The target is a bacterial CHY-type domain-containing protein. Its binding site lies mostly toward the C-terminus, where short helices and loops present aromatic side chains, charged groups and exposed backbone.

Target sequence: MEKIWGKVVDDEGRCSHYHQENDIVALKCSGCEKYFSCYECHDELENHQFMATEKEDFPVLCGHCKTKLNFNDYSQGYCINCKAVFNPNCHRHWKIYFKS

Starting design, a 94-residue helical minibinder: SAKDFEYYLNMLFAYVMLKEKERMTEEGRKAQREFKREVEPIIKRFEKGELSIEELRREIEKVFEKFLKKYGLEKYLEYVKREIRELMEDFLLN

Here is the predicted structure of the unmutated complex.
Amino acid sequence: MEKIWGKVVDDEGRCSHYHQENDIVALKCSGCEKYFSCYECHDELENHQFMATEKEDFPVLCGHCKTKLNFNDYSQGYCINCKAVFNPNCHRHWKIYFKS
Amino acid sequence: SAKDFEYYLNMLFAYVMLKEKERMTEEGRKAQREFKREVEPIIKRFEKGELSIEELRREIEKVFEKFLKKYGLEKYLEYVKREIRELMEDFLLN
């Protein structure tokens, strides 16, 4: 089962920075190939800044069911496997998470 | 970019339609497909230079209002309008 890194407060990827009900998305840093609850958690735990992942290289992990998602599936706004709805507020940092 | 703006409008729609629920439903998926069909041509007109930023905002707000009314979610209209402006700032007004 894929691990979510960060200052997590539960098993679904909610962290000290973002812990609303739908904050259940983890993001992959292409530099270290690990899924983090957010870029702030990554930057606090790692010795480099978060590196965006290609949209086709499964940049997103559903925190509820641990399914890896490409950007197209993530951008539907819910997990294609378990149907859990994602918080859209991560969009404010999309340039950090996703390569064009 | 206009494409990224469109993607996040779809995410915002899904979130608002299911704000009182935790999971996407078949009705929700149908509504989202209908929403996408109405938004796509507006985005294409904007990409062709046929709409100003302000005209784009008004057209998108009209589509959201239509769906919010259809599903009894009018209480989220002001929230949606605020989010649309922020998405435009993030993706269109670089």

Binder helix 1 lies across target residues including Phe71, Val85 and Pro88. The following loop and helix 2 meet target Gln76, Tyr78 and Lys83, while helix 4 faces target His91, Arg92 and Trp94. All structures and binding effects here are computed and would need confirming by experiment.

## Mutant 1: R29E and L87A

Following R29E and L87A, how does the binder compare with the starting design? It is predicted to bind better and becomes the running best.

In binder helix 2, Glu29 keeps the arginine's contact with target Tyr78 and adds a salt bridge to target Lys83. In helix 4, Ala87 gives up most of the leucine's contact with target His91. The new charge pair is a plausible cause, though neither edit is tested alone.

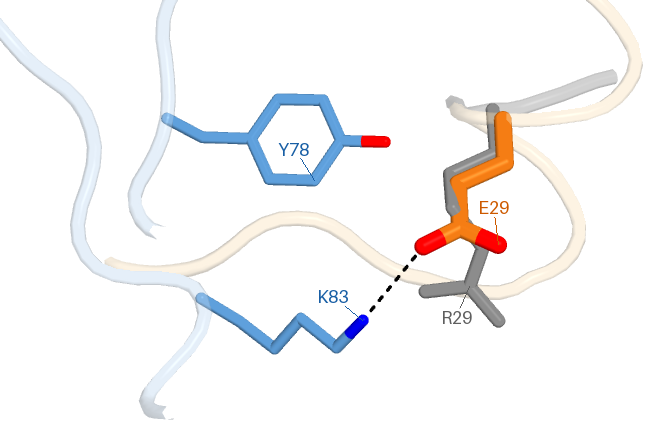
R29E beside target Tyr78 and Lys83, with the old side chain gray, the new one orange and target residues blue. Throughout, dashed lines are the polar contacts of just the one model drawn; the description keeps to bonds found in a majority of the models.

## Mutant 2: L12I

Does L12I improve complementarity at the interface? No, predicted binding is essentially unchanged, and the running best stays.

In binder helix 1, Leu12 only grazes target Pro88, whereas isoleucine rests against it. The closer contact apparently adds little.

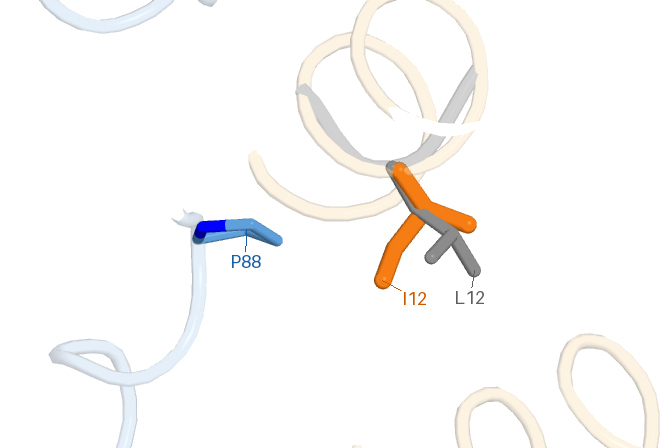
L12I next to target Pro88.

## Mutant 3: L12A and F91Y

What is the predicted binding consequence of L12A with F91Y? Decline, so neither is kept.

Binder Ala12 falls short of target Pro88. Binder Tyr91, like the phenylalanine, sits against target His91 and Trp94. It adds a hydrogen bond to that histidine's backbone, but binder Asp90 loses its own bond to the same residue, which may cancel any benefit.

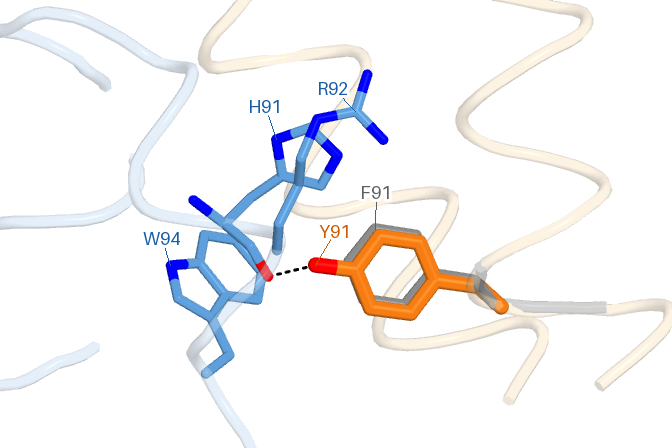
F91Y with target His91, Arg92 and Trp94.

## Mutant 4: Y7Q and M11Q

Is the variant with Y7Q and M11Q going to bind worse? No, it is expected to bind about equally, and the running best stands.

Binder Gln7 keeps target Phe71 but trades target Ser75 and Trp94 for a hydrogen bond to Asn72. Binder Gln11 also leaves target Trp94, while bonding to the target backbone at Tyr74 and Ser75. Polar bonds may offset the lost packing.

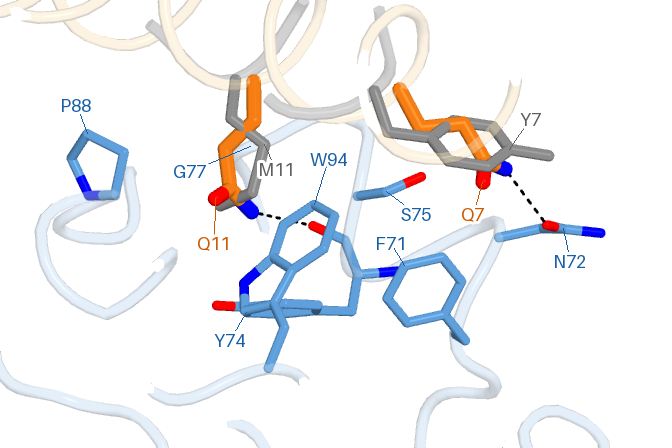
M11Q and Y7Q among target Phe71, Asn72, Tyr74, Ser75 and Trp94.

## Mutant 5: M11T and R23W

If we make M11T and R23W, do we lose affinity? Yes, predicted affinity falls, and both are dropped.

Binder Thr11 bonds to the backbone of target Ser75 but lacks methionine's reach to target Tyr74 and Trp94. In the binder loop, Trp23 spreads over target His64 and Cys82 through Ala84, losing arginine's hydrogen bond to the Cys82 backbone. Either loss could matter.

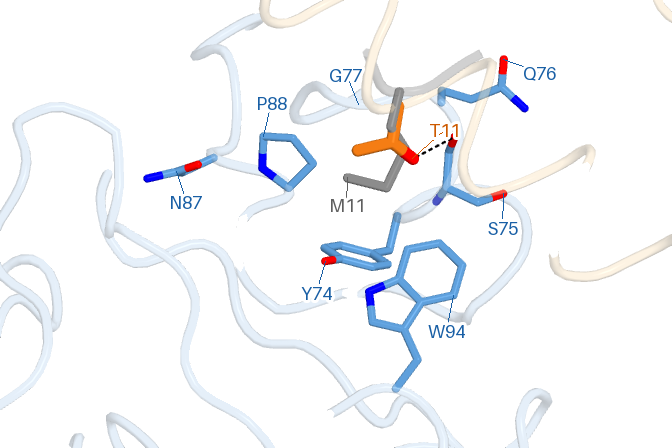
M11T near target Tyr74, Ser75, Gly77, Pro88 and Trp94.

## Mutant 6: L18A

Following L18A, how does the binder compare with the running best? It is predicted to bind better, and the edit is carried forward.

Leucine and alanine at this helix 1 position both touch target Val85, so the contacts do not explain the gain. The smaller residue may let the helix settle more comfortably.

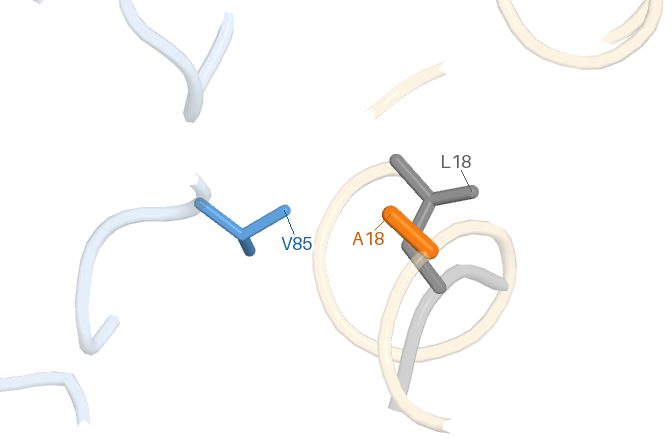
L18A opposite target Val85.

## Mutant 7: Y8F

Does Y8F improve the fit to the target? No, computed binding is about the same, and the tyrosine stays.

Either ring at binder position 8 lies against target Pro88 and His91, suggesting that the hydroxyl contributes little.

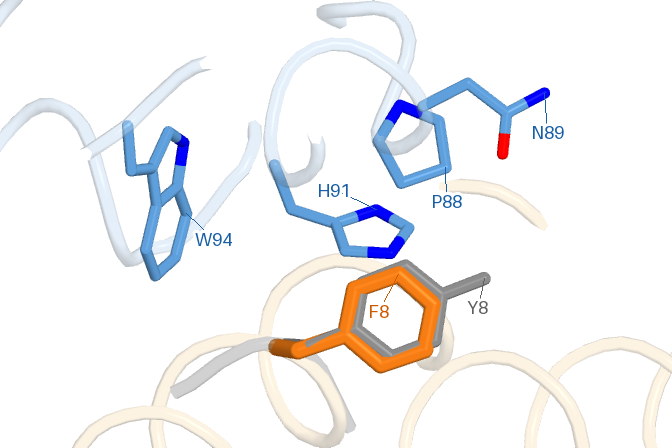
Y8F with target Pro88, Asn89, His91 and Trp94.

## Mutant 8: M11F and M24F

What effect are M11F and M24F predicted to have on binding? Essentially none, so the running best holds.

Binder Phe11 retains methionine's partners and also reaches target Phe86 and Asn87. Binder Phe24 preserves both the contact with target Tyr78 and the backbone hydrogen bond to target Lys83. Both sites seem to have room for a ring.

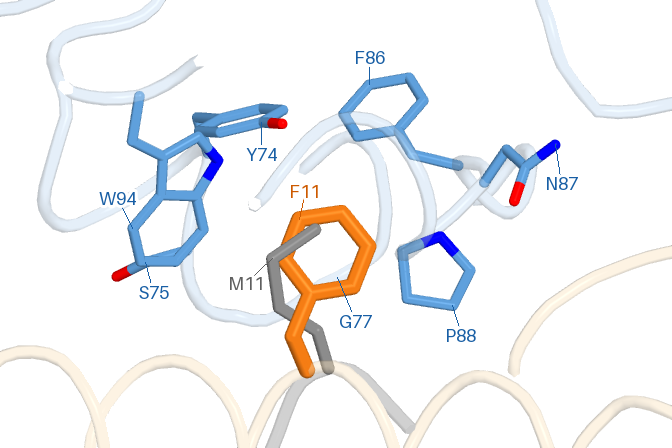
M11F among target Tyr74, Phe86, Asn87, Pro88 and Trp94.

## Mutant 9: M24N

Is the M24N variant going to bind worse? Yes, far worse by prediction, and it is discarded.

Binder Met24 leans on target Tyr78 and pairs backbone to backbone with target Lys83. Asparagine holds neither contact, and binder Glu29 also slips off that tyrosine. A sizeable hydrophobic side chain probably anchors this loop in a way a short polar one cannot.

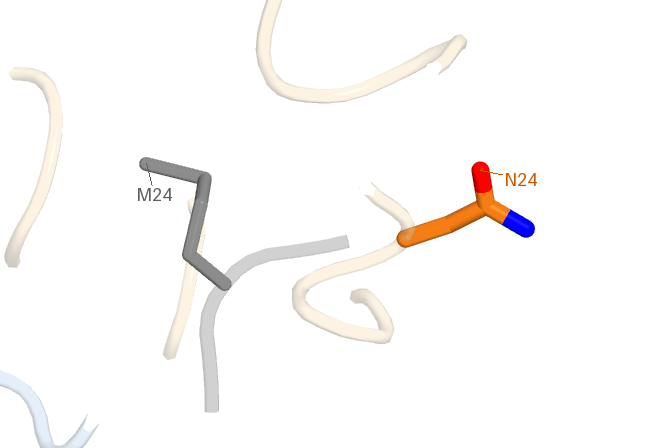
M24N, with the old binder laid onto the new pose and no target residue near enough to draw.

## Mutant 10: Y8W and E86W

If we make Y8W and E86W, do we lose affinity? No, modelled affinity is about level, and the running best is unchanged.

Binder Trp8 stays on target His91, reaches target Trp94 and now hydrogen-bonds to the backbone of target Pro88. Binder Trp86 replaces a salt bridge to target Arg92 with packing against it and His91. Gains and losses may balance.

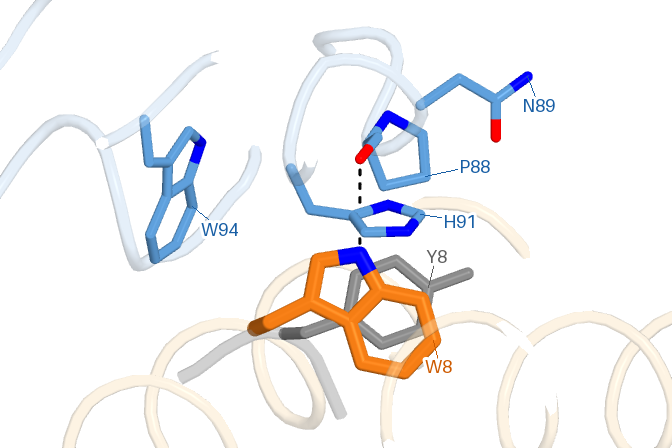
Y8W with target Pro88, Asn89, His91 and Trp94.

## Mutant 11: Y7T and E22G

Following Y7T and E22G, how does binding compare with the running best? It is predicted to be better, and both edits are kept.

Binder Thr7 still touches target Phe71 and Trp94, though no longer Ser75. In the binder loop, Gly22 removes a negative charge that sat close to target Glu21. Relief of that repulsion is a reasonable explanation, but the edits are not separated.

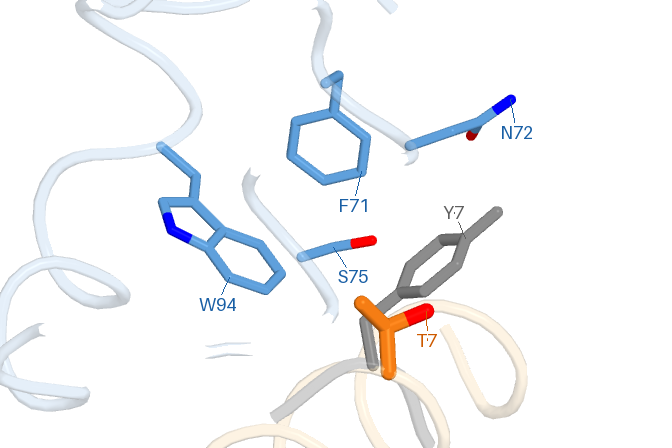
Y7T near target Phe71, Asn72, Ser75 and Trp94.

## Mutant 12: A14R and F91Y

Do A14R and F91Y improve complementarity? No, predicted binding worsens greatly, and neither is adopted.

Binder Ala14 fits against target Gly77, whereas arginine bonds to target Gln76 instead, and binder Met24 loses its backbone bond to target Lys83. Binder Tyr91 again bonds to the backbone of target His91. The bulky arginine may displace the binder loop, although F91Y could share the blame.

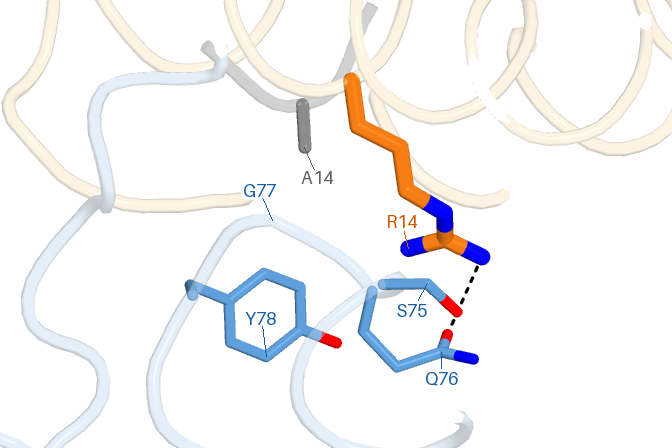
A14R beside target Ser75, Gln76, Gly77 and Tyr78.

## Mutant 13: E29L and Q32D

Which word describes the computed binding effect of E29L with Q32D? Decline, so both are set aside.

Binder Leu29 still touches target Tyr78 but cannot form the salt bridge to target Lys83. Binder Asp32, shorter than glutamine, loses the hydrogen bond to the backbone of target Gln76. Helix 2 probably suffers from losing these polar links.

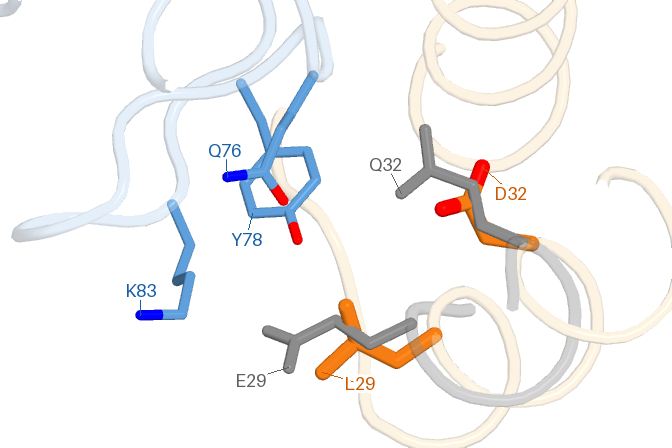
E29L and Q32D with target Gln76, Tyr78 and Lys83.

## Mutant 14: T7L and L12Y

Will the variant with T7L and L12Y bind worse? Yes, it is predicted to, and the running best remains.

Binder Leu7 meets target Phe71 and Trp94 as threonine does, and binder Tyr12 makes fuller contact with target Pro88. Binder Arg23 loses touch with target Lys83, but the contacts offer no clear explanation.

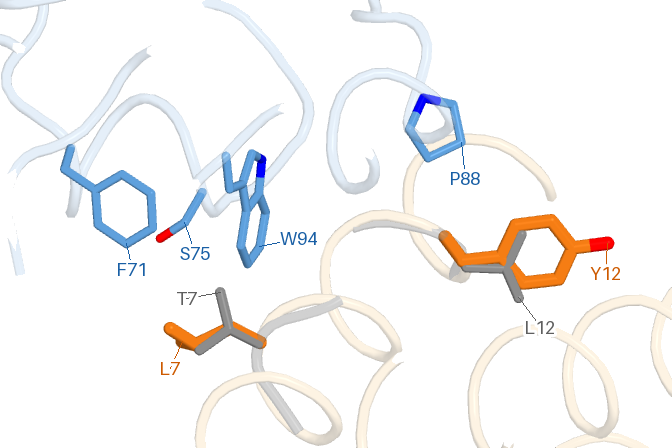
T7L and L12Y with target Phe71, Ser75, Pro88 and Trp94.

## Mutant 15: Y15Q and E29D

Do Y15Q and E29D cost affinity? Yes, computed affinity falls, and neither is retained.

Binder Gln15 keeps target Val85 and Pro88 but loses the tyrosine's contact with target Asn22. Binder Asp29 hydrogen-bonds to target Tyr78 instead of lying against it, and seems too short to bridge to target Lys83. Either edit could be responsible.

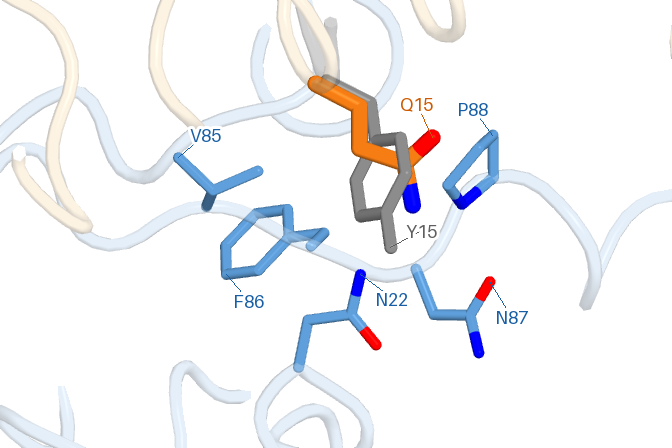
Y15Q near target Asn22, Val85 and Pro88.

## Mutant 16: R23K and D90E

After R23K and D90E, how does the binder compare with the running best? It is expected to bind comparably and does not replace it.

Binder Lys23 touches target Lys83 just as arginine does. Binder Glu90 rests against target His91 and Arg92 without aspartate's hydrogen bond and salt bridge, suggesting those bonds are dispensable.

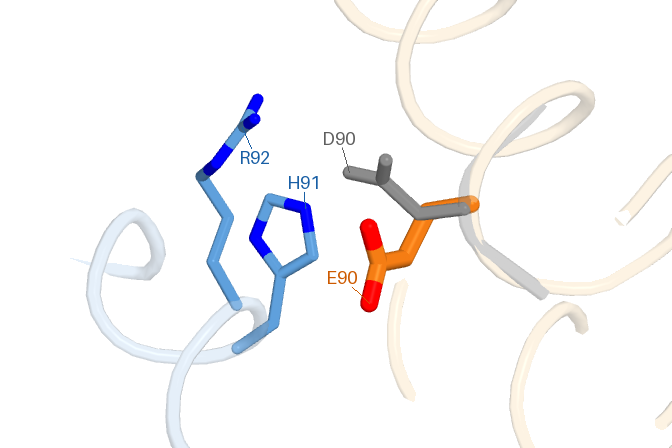
D90E beside target His91 and Arg92.

## Mutant 17: A18V and K19P

Do A18V and K19P give a better-matched interface? No, modelled binding worsens, and both are left out.

Binder Val18 still meets target Val85, while binder Pro19 loses lysine's salt bridge to target Glu21. Proline may distort helix 1, and valine restores bulk where alanine outperformed leucine.

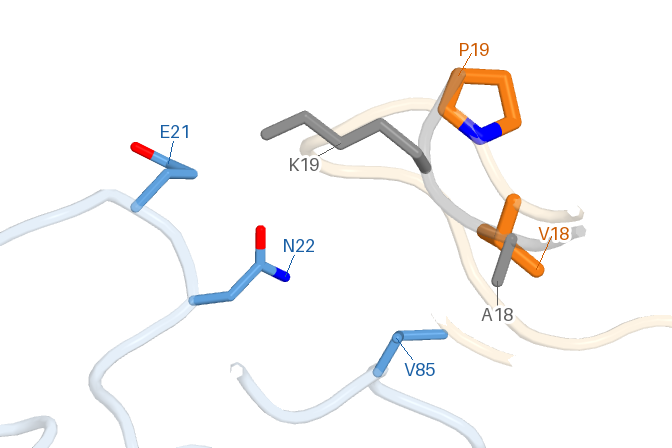
A18V and K19P with target Glu21, Asn22 and Val85.

## Mutant 18: K19A

What is the predicted binding consequence of K19A? Practically none, and the running best stays.

Binder Ala19 also gives up the salt bridge to target Glu21. The decline in mutant 17 therefore more likely reflects the proline or valine than the missing charge pair.

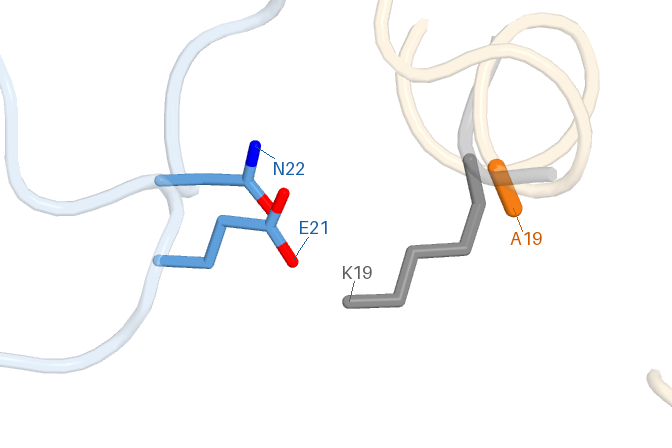
K19A near target Glu21 and Asn22.

## The overall best

Mutant 11 ranks highest, carrying Y7T, L18A, E22G, R29E and L87A. It is predicted to bind far better than the start, with a confidently modelled interface.

Its sequence: SAKDFETYLNMLFAYVMAKEKGRMTEEGEKAQREFKREVEPIIKRFEKGELSIEELRREIEKVFEKFLKKYGLEKYLEYVKREIREAMEDFLLN

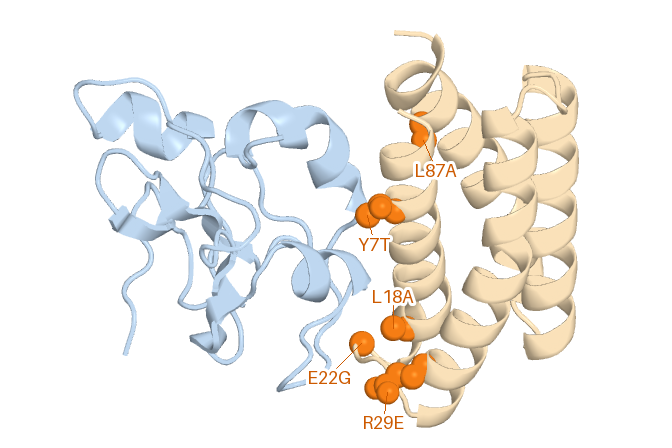
The whole final complex, with the target pale blue, the binder pale orange and side chains that differ from the start as orange spheres.

## What does this target want from a binder?

The predictions favor a large hydrophobic residue, methionine or phenylalanine, at binder position 24, resting on target Tyr78 with its backbone paired to target Lys83. Nearby they favor binder Glu29, which reaches that lysine, and Gln32, which bonds to the target backbone, though both preferences come from paired edits.

Along binder helix 1, they favor alanine at 18 against target Val85 and probably at 14 against target Gly77. Binder position 11 seems to want a side chain long enough to reach target Tyr74, and position 8 accepts each aromatic tried. Binder Thr7, Tyr15 and Phe91 complete the packing, while the salt bridges from binder positions 19, 86 and 90 appear optional.

The clearest thing to avoid is a short polar residue at binder position 24. Less certainly, the predictions argue against bulk at 14, proline at 19, tyrosine at 91 and a negative charge at 22 beside target Glu21.